Scientist: A glutamate on one of the target's helices touches both CDR1 and CDR3 of our nanobody. The target is a bacterial DUF4143 domain-containing protein: MERHDISHPKALTDCVDHSLVSSVSSGILTNTGHLLENLVFTALRRLCPDISYYRTRGGREVDFIVTLRGRSRMLVQACESLAEPQTRKREISALSEAMEEQGLTDGTIVTRNEDERLETPGGVINILPAWRFLLELPESAE

The starting nanobody, numbered sequentially rather than by an antibody scheme, is: QVQLVESGGGLVQVGGSLRLSCVVSGSIFSPYTVGWYRQAPGKRREMVADIDGGDSTNYAGSVKGRFTISRDNAKKTSYLQMNNVKPEDTGVYYCRLGLVVHYWGQGTQVTVSS

The predicted pose of the binder on its target:
């Protein structure tokens, strides 16, 4: 996990859940199936130097948890397609569980081209095509 | 700095109508999704409606057909028209700018009475 700890202990000190895993999978570096994850990571890294991996108490995984300066935490999954039912169920379940544990109103799944708003007991899951995710990020310090 | 100011809250009778406004300052407005959330005492803040920069809207199932969200980019303002209100609509209504990174307003109270 050569890329996981990009240097900032603050992400760890800001986490209320002490079970957070702070590494990024090495698979992001070498597989065309991980191009979307690399895009999302790069976009988030521009805004926040400390990006962490999140593991729920039930063992489910979310690709990214980040805290922007003075803001609530964000949970972000990257998944090229949610068309396959088992993939869709796994991604939604993981994100929904993480949202509940972190007390968040919503979470994000970045996809190649799917755009959907899904209500869950834990809040709203925003399924966004990559272009819309990028558009909704702040460009610079205000 | 970014500020969101909600207004238009108050007391409204069951079945009545109310229009909320949210004015944004200190940020560009047009490309971002703006939304309305609400929170009843003892409950979590929940999504009510949002509208993106292209005027595409989403509504919570509980308000669909009764509430309408709109935006005026020249005034950096979002509106929530609440029609046929029900007791369950009572709560503090918050404006939110951004779908991914969020800026919140202070909220405006809406109370539905019979």
């Amino acid at each position: 996990m050569e890329r996981h700890d990009i240097s900032h202990p603050k992400a760890l000190t800001d986490c209320v859940d002490h079970s957070l895993v702070s590494s990024v999978s090495s698979g992001i570096l070498t597989n065309t199936g991980h191009l979307l994850e690399n895009l999302v990571f790069t976009a988030l890294r521009r805004l926040c130097p400390d990006i962490s991996y999140y593991r729920t108490r039930g063992g489910r995984e979310v690709d990214f948890i980040v805290t922007l300066r003075g803001r609530s935490r964000m949970l972000v999954q990257a998944c090229e397609s949610l068309a396959e039912p088992q993939t869709r169920k796994r991604e939604i379940s993981a994100l929904s569980e993480a949202m509940e544990e972190q007390g968040l109103t919503d979470g994000t799944i970045v996809t190649r081209n799917e755009d959907e708003r899904l209500e869950t007991p834990g809040g709203v899951i925003n399924i966004l095509p990559a272009w819309r995710f990028l558009l909704e990020l702040p460009e610079s310090a205000e | 700095q970014v500020q969101l100011v909600e207004s238009g809250g108050g007391l409204v009778q069951v079945g009545g109508s109310l229009r909320l406004s949210c004015v944004v300052s200190g940020s560009i407005f047009s490309p971002y999704t703006v939304g309305w959330y609400r929170q009843a005492p003892g409950k979590r803040r929940e999504m009510v409606a949002d509208i993106d920069g292209g005027d595409s809207t989403n509504y919570a199932g509980s308000v669909k057909g009764r509430f309408t969200i709109s935006r005026d980019n020249a005034k950096k303002t979002s509106y929530l028209q609440m029609n046929n209100v029900k007791p369950e609509d009572t709560g503090v209504y918050y404006c939110r700018l951004g779908l991914v990174v969020h800026y919140w307003g202070q909220g405006t109270q809406v109370t539905v009475s019979s």

Colleague: That is the target's Glu136. Every structure and binding change here is a computational prediction, not an observation.

Scientist: The first candidate changes the binder's serine 27 to threonine and leucine 99 to phenylalanine. Ser27 has no steady contact, while Leu99 rests on the target's Asn126, Leu128 and Glu136.

Colleague: It is predicted to bind far worse, with no reliable placement. The ring may be too bulky there.

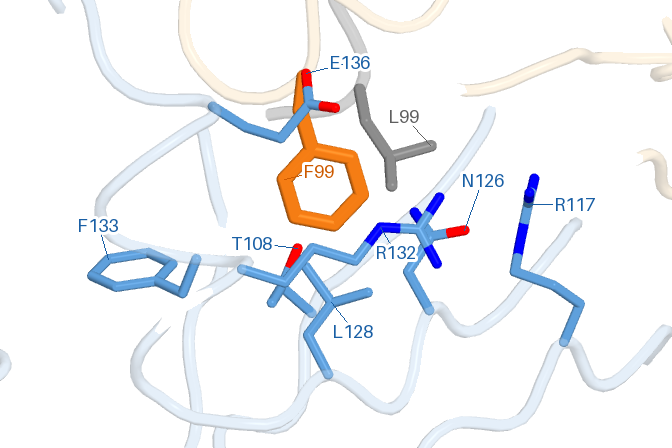
Leucine 99 to phenylalanine near target Asn126 and Leu128, with the old side chain gray, the new orange and the target blue. Dashes in these pictures mark polar contacts in a single prediction; only those that persist from model to model count as bonds in the text.

Scientist: Next are tyrosine 32 to lysine, aspartate 52 to asparagine, glycine 54 to serine and leucine 99 to glutamine. Tyr32 touches target Glu136, Asp52 pairs with Arg132, and Gly54 is free.

Colleague: Predicted affinity is higher, so this becomes the template. The pose shifts and the Arg132 salt bridge goes, but Gln99 hydrogen-bonds to target Asn126 and Lys32 lies against Glu136. Both suit polar neighbors, though neither substitution is isolated.

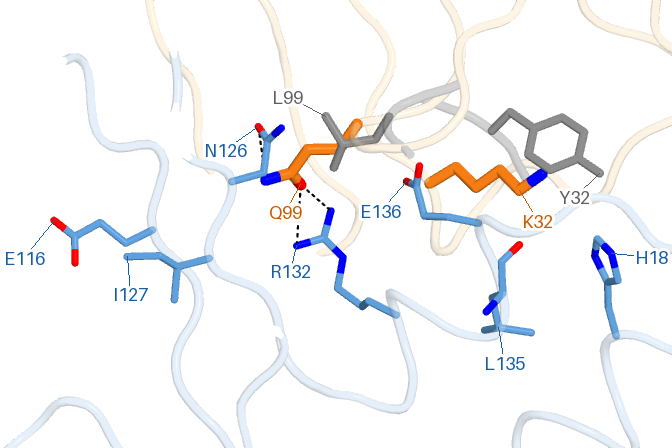
Leucine 99 to glutamine and tyrosine 32 to lysine, near target Asn126 and Glu136.

Scientist: What about histidine 102 to glutamine and tyrosine 103 to serine? Both contact the target's Arg71, His102 through its backbone.

Colleague: That is predicted to bind worse. Gln102 adds a hydrogen bond to target Asp106, but Ser103 hardly reaches Arg71, which probably favors a broad ring.

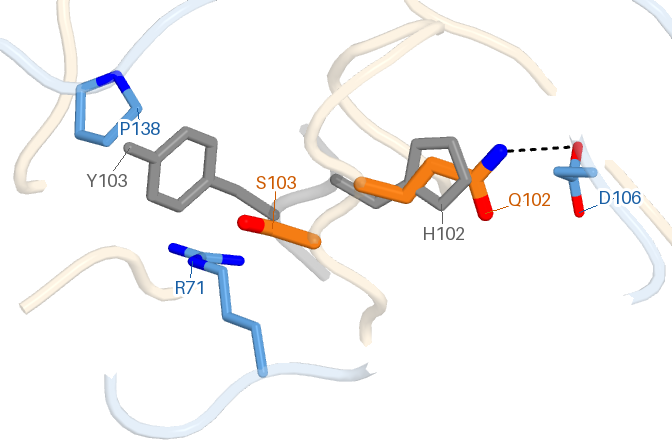
Histidine 102 to glutamine and tyrosine 103 to serine, near target Arg71 and Asp106.

Scientist: Now take proline 31 to leucine, asparagine 52 to serine, glutamine 99 to leucine and histidine 102 to valine. The old residues meet target Leu135, Arg132 (faintly), Asn126 and Arg71, respectively.

Colleague: Predicted affinity falls. The contacts with Leu135 and Arg71 survive, but Leu99 loses the hydrogen bonds to Asn126, a plausible cost.

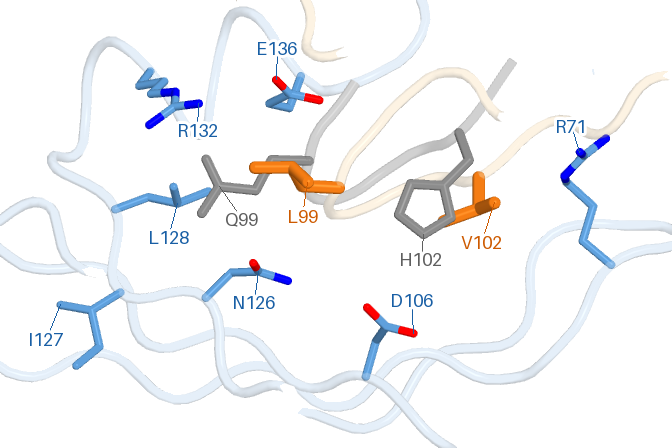
Glutamine 99 to leucine and histidine 102 to valine, near target Asn126 and Arg71.

Scientist: And glycine 98 to leucine with valine 100 to tyrosine? Gly98 grazes target Glu136, and Val100 sits against Leu128 and Phe133.

Colleague: Predicted affinity is far lower, and the model cannot settle on a pose. Two larger side chains may overcrowd CDR3.

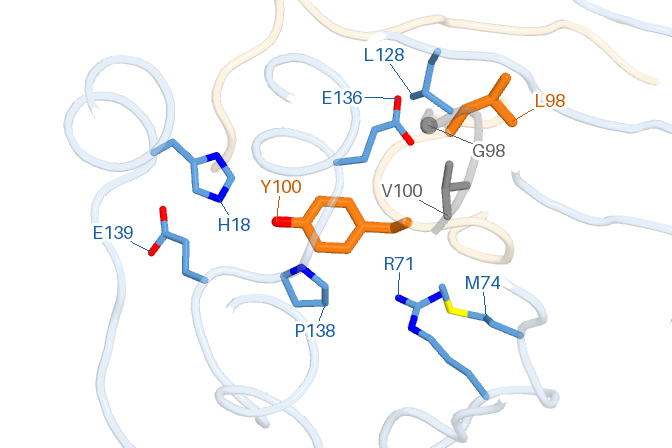
Valine 100 to tyrosine and glycine 98 to leucine, near target Leu128 and Glu136.

Scientist: Consider lysine 32 to tyrosine, asparagine 58 to glutamate, valine 101 to tyrosine and tyrosine 103 to isoleucine. Lys32 touches target Glu136, Asn58 skims Arg117, and the other two lean on Arg71, Val101 also on Pro138.

Colleague: This one is predicted to bind far worse. Without a dependable pose, contacts cannot explain why.

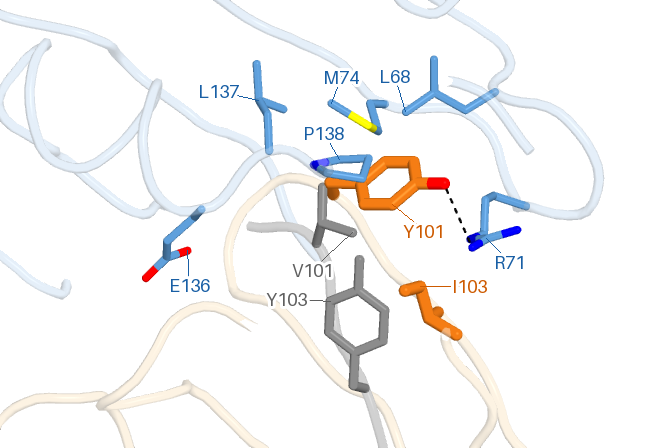
Valine 101 to tyrosine and tyrosine 103 to isoleucine, near target Arg71 and Pro138.

Scientist: Then come proline 31 to leucine, lysine 32 to leucine, asparagine 52 to aspartate and glutamine 99 to leucine, at the contacts with target Leu135, Glu136, Arg132 and Asn126.

Colleague: Predicted affinity is lower. In a shifted pose, Asp52 regains its salt bridge to Arg132, which perhaps cannot offset losing Gln99's hydrogen bonds to Asn126.

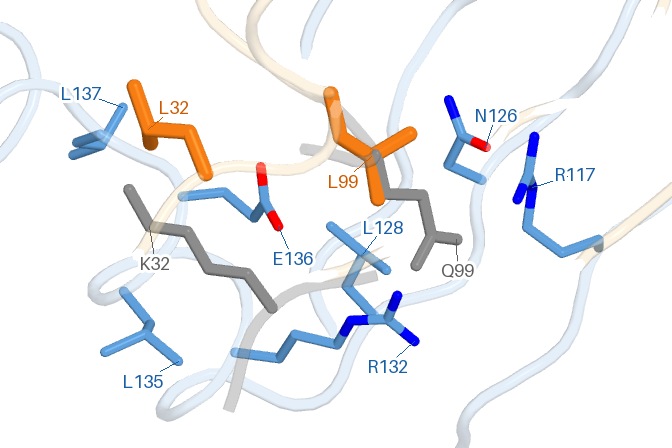
Glutamine 99 to leucine and lysine 32 to leucine, near target Asn126 and Glu136.

Scientist: How about proline 31 to isoleucine, aspartate 50 to glycine, glycine 98 to arginine and valine 100 to isoleucine? Asp50 forms a salt bridge with target Arg117, and the others adjoin Leu135, Glu136 and Phe133.

Colleague: It is predicted to bind far worse, and its position is uncertain. Removing a charge pair while enlarging CDR3 residues could be responsible.

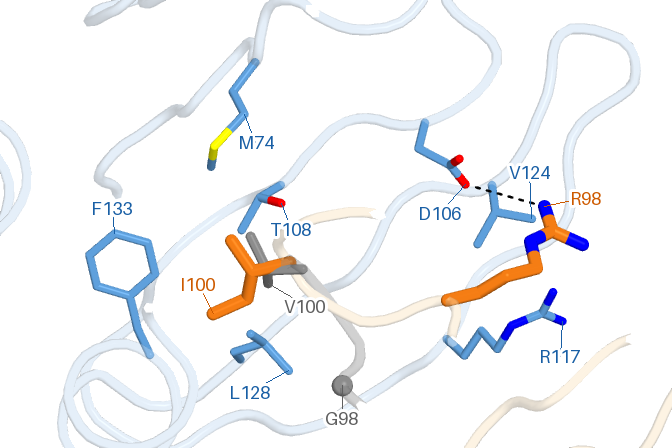
Valine 100 to isoleucine and glycine 98 to arginine, near target Leu128 and Phe133.

Scientist: Suppose we take aspartate 50 to asparagine and asparagine 58 to tyrosine, both facing the target's Arg117.

Colleague: Predicted affinity drops. Tyr58 lies against Arg117 and hydrogen-bonds to target Glu119, but neutral Asn50 gives up the salt bridge, which may matter more.

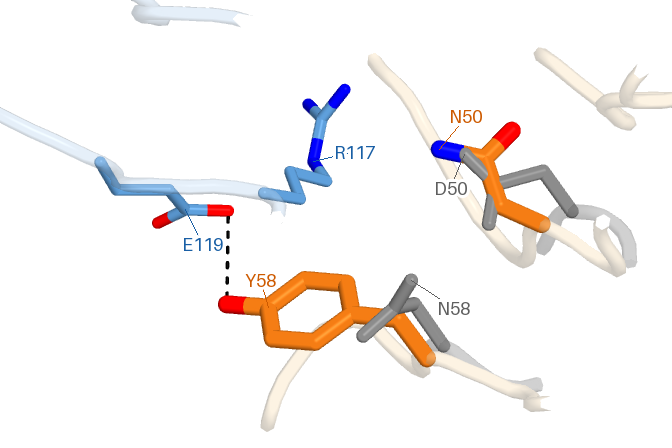
Asparagine 58 to tyrosine and aspartate 50 to asparagine, near target Arg117 and Glu119.

Scientist: What of threonine 33 to alanine and glutamine 99 to phenylalanine? Thr33 brushes target Glu136, and Gln99 bonds to Asn126 and Glu136.

Colleague: Predicted affinity is much lower, with no trustworthy pose. Both candidates with Phe99 end this way, suggesting a poor fit, though each has a second substitution.

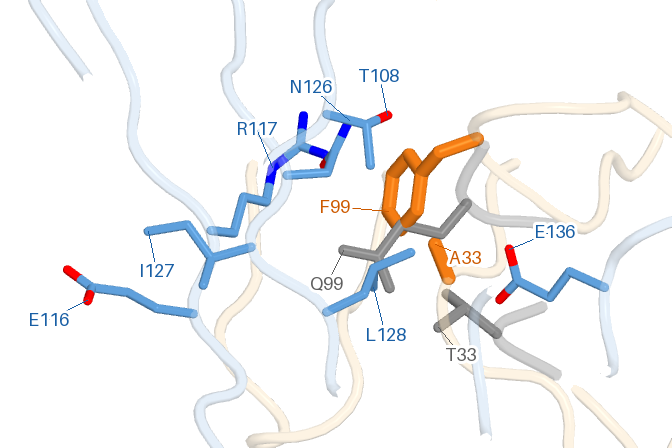
Glutamine 99 to phenylalanine and threonine 33 to alanine, near target Asn126 and Glu136.

Scientist: Next, isoleucine 28 to serine and glycine 53 to serine. Ile28 rests on target Leu135, and Gly53 has no lasting contact.

Colleague: The pair is predicted to bind far better and becomes the template. Ser28 hydrogen-bonds to target Glu139, Ser53 to Arg132, and Thr33 to Glu136 again. Small hydroxyl groups seem well suited to these charged partners.

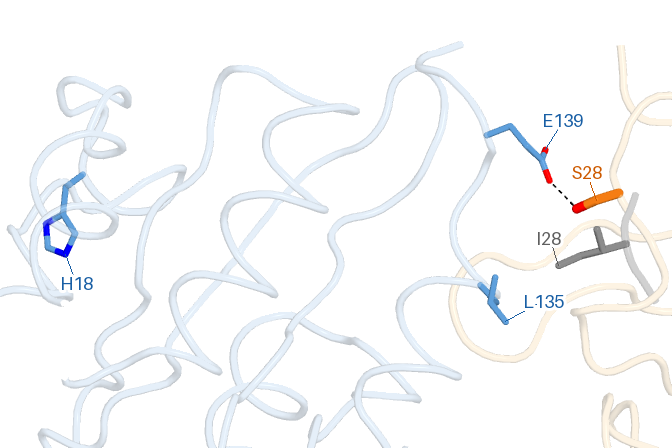
Isoleucine 28 to serine, near target Leu135 and Glu139.

Scientist: And proline 31 to leucine with tyrosine 103 to tryptophan? Pro31 touches target Leu135, while Tyr103 lies on Arg71 and hydrogen-bonds to Glu142.

Colleague: Predicted affinity rises, making this the template. Trp103 keeps both contacts and adds target Pro138, plausibly through its larger ring. Leu31 stays on Leu135, and Lys32 gains a hydrogen bond to that residue's backbone, so either substitution may contribute.

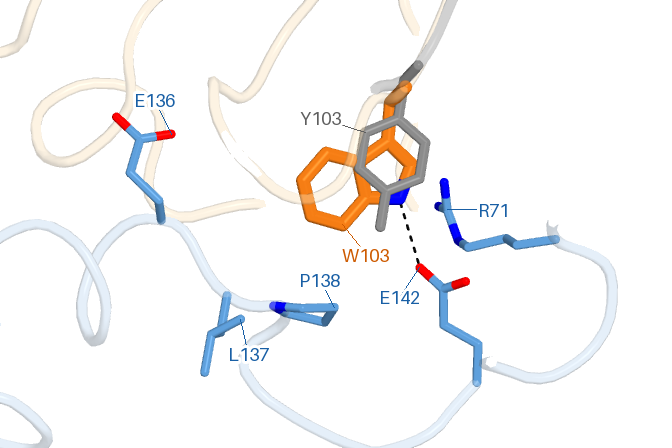
Tyrosine 103 to tryptophan, near target Arg71, Pro138 and Glu142.

Scientist: Now serine 53 to tyrosine and serine 54 to tyrosine. Both serines hydrogen-bond to the target's Arg132.

Colleague: That is predicted to bind far worse. Tyr53 lies against target Trp131 and Arg132, but Tyr54 finds no steady partner. Both hydrogen bonds vanish, as do Ser28's and Lys32's links to Glu139, so the bulk may disturb CDR1 too.

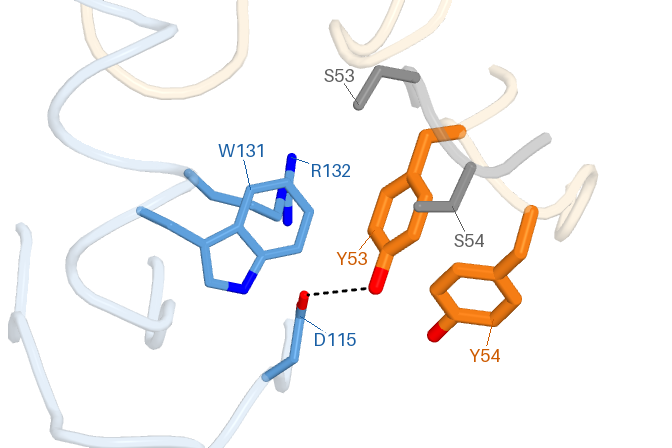
Serine 53 to tyrosine and serine 54 to tyrosine, near target Trp131 and Arg132.

Scientist: Take serine 28 to isoleucine, lysine 32 to arginine, serine 53 to aspartate and glutamine 99 to leucine. Ser28 and Lys32 hold target Glu139, Ser53 holds Arg132, and Gln99 holds Asn126.

Colleague: Predicted affinity falls sharply. Asp53 forms a salt bridge with Arg132, but Ile28 and Arg32 only graze Glu139, and Leu99 makes no hydrogen bond to Asn126. Those losses probably outweigh the gain.

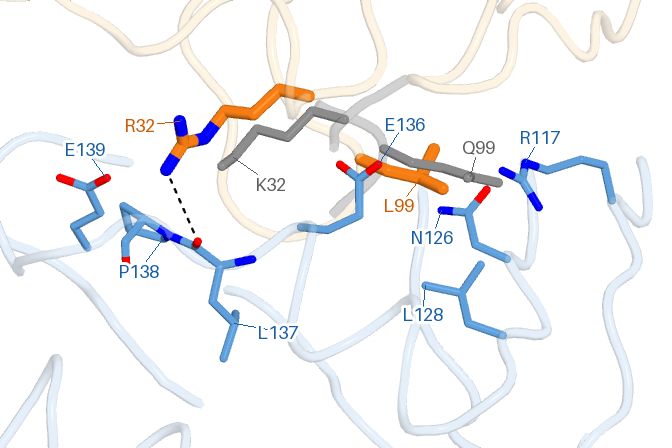
Glutamine 99 to leucine and lysine 32 to arginine, near target Asn126 and Glu139.

Scientist: What about serine 27 to glycine, leucine 31 to isoleucine, serine 54 to glutamate and valine 101 to tryptophan? The first three meet target Glu139 (faintly), Leu135 and Arg132, and Val101 nestles among Leu68, Arg71, Met74 and Pro138.

Colleague: It is predicted to bind far worse. Glu54 pairs with Arg132, but Trp101 trades Arg71 and Met74 for target Leu47 and Leu137. Ile31 scarcely reaches Leu135 and Ser28 loses Glu139, so a loosened CDR1 may be the cost.

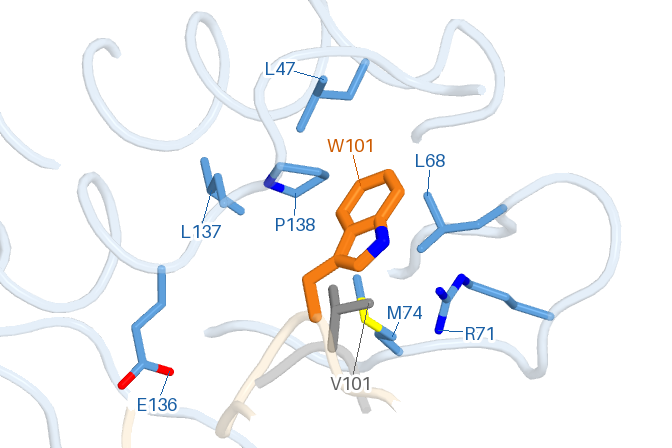
Valine 101 to tryptophan, near target Leu47, Leu68 and Pro138.

Scientist: And serine 30 to asparagine with valine 100 to lysine? Ser30 has no steady partner, and Val100 touches target Phe133 and Glu136.

Colleague: Predicted affinity is far lower, with no convincing placement. A long, charged side chain likely suits this largely hydrophobic spot poorly.

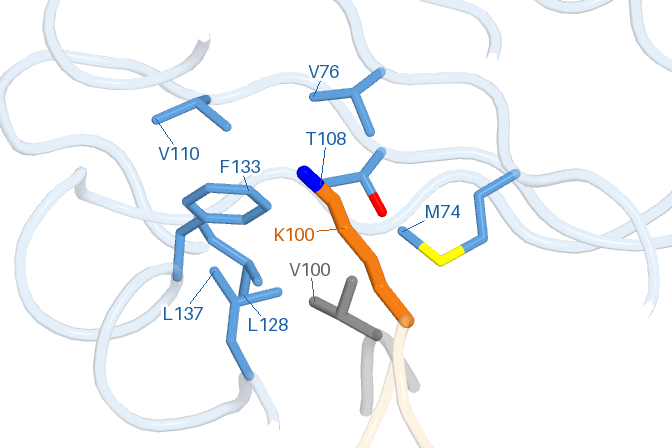
Valine 100 to lysine, near target Leu128 and Phe133.

Scientist: Then lysine 32 to histidine and serine 53 to glutamate? Lys32 pairs with target Glu139 and bonds to the backbone of Leu135 and Leu137, while Ser53 bonds to Arg132.

Colleague: This is predicted to bind far worse, and the pose is unresolved. Histidine, shorter and mostly neutral, may be unable to replace lysine's network.

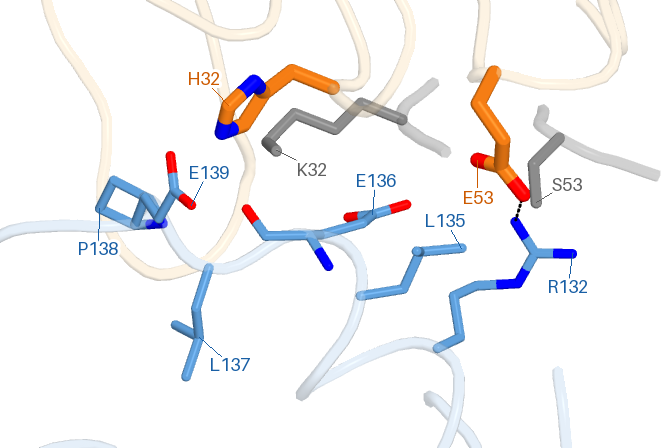
Lysine 32 to histidine and serine 53 to glutamate, near target Glu139 and Arg132.

Scientist: Which design is best overall?

Colleague: The template that introduces Trp103. It has a confidently modelled interface and is predicted to bind far better than the start: QVQLVESGGGLVQVGGSLRLSCVVSGSSFSLKTVGWYRQAPGKRREMVADINSSDSTNYAGSVKGRFTISRDNAKKTSYLQMNNVKPEDTGVYYCRLGQVVHWWGQGTQVTVSS

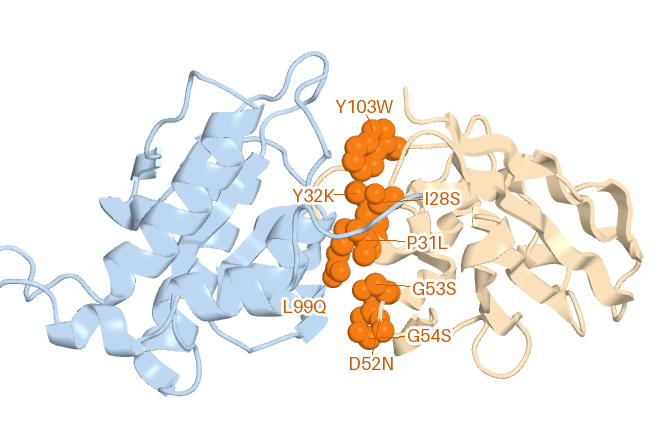
The final complex, with the target pale blue, the binder pale orange and side chains differing from the start as orange spheres.

Scientist: So what does this target want?

Colleague: The predictions favor polar partners for its charged residues: the binder's Ser28 and Lys32 for Glu139, Thr33 for Glu136, and Ser53 and Ser54 for Arg132. Leu31 covers the target's Leu135. In CDR3, they favor Gln99 for hydrogen bonds to Asn126, compact valines at 100 and 101 against Phe133 and Met74, and a broad ring at 103 over Arg71 and Pro138.

They disfavor extra bulk at binder positions 98 to 101, tyrosines at 53 and 54, removing Asp50's charge, and salt bridges to Arg132 that come with lost hydrogen bonds elsewhere. Because the substitutions come in groups, each preference remains an inference.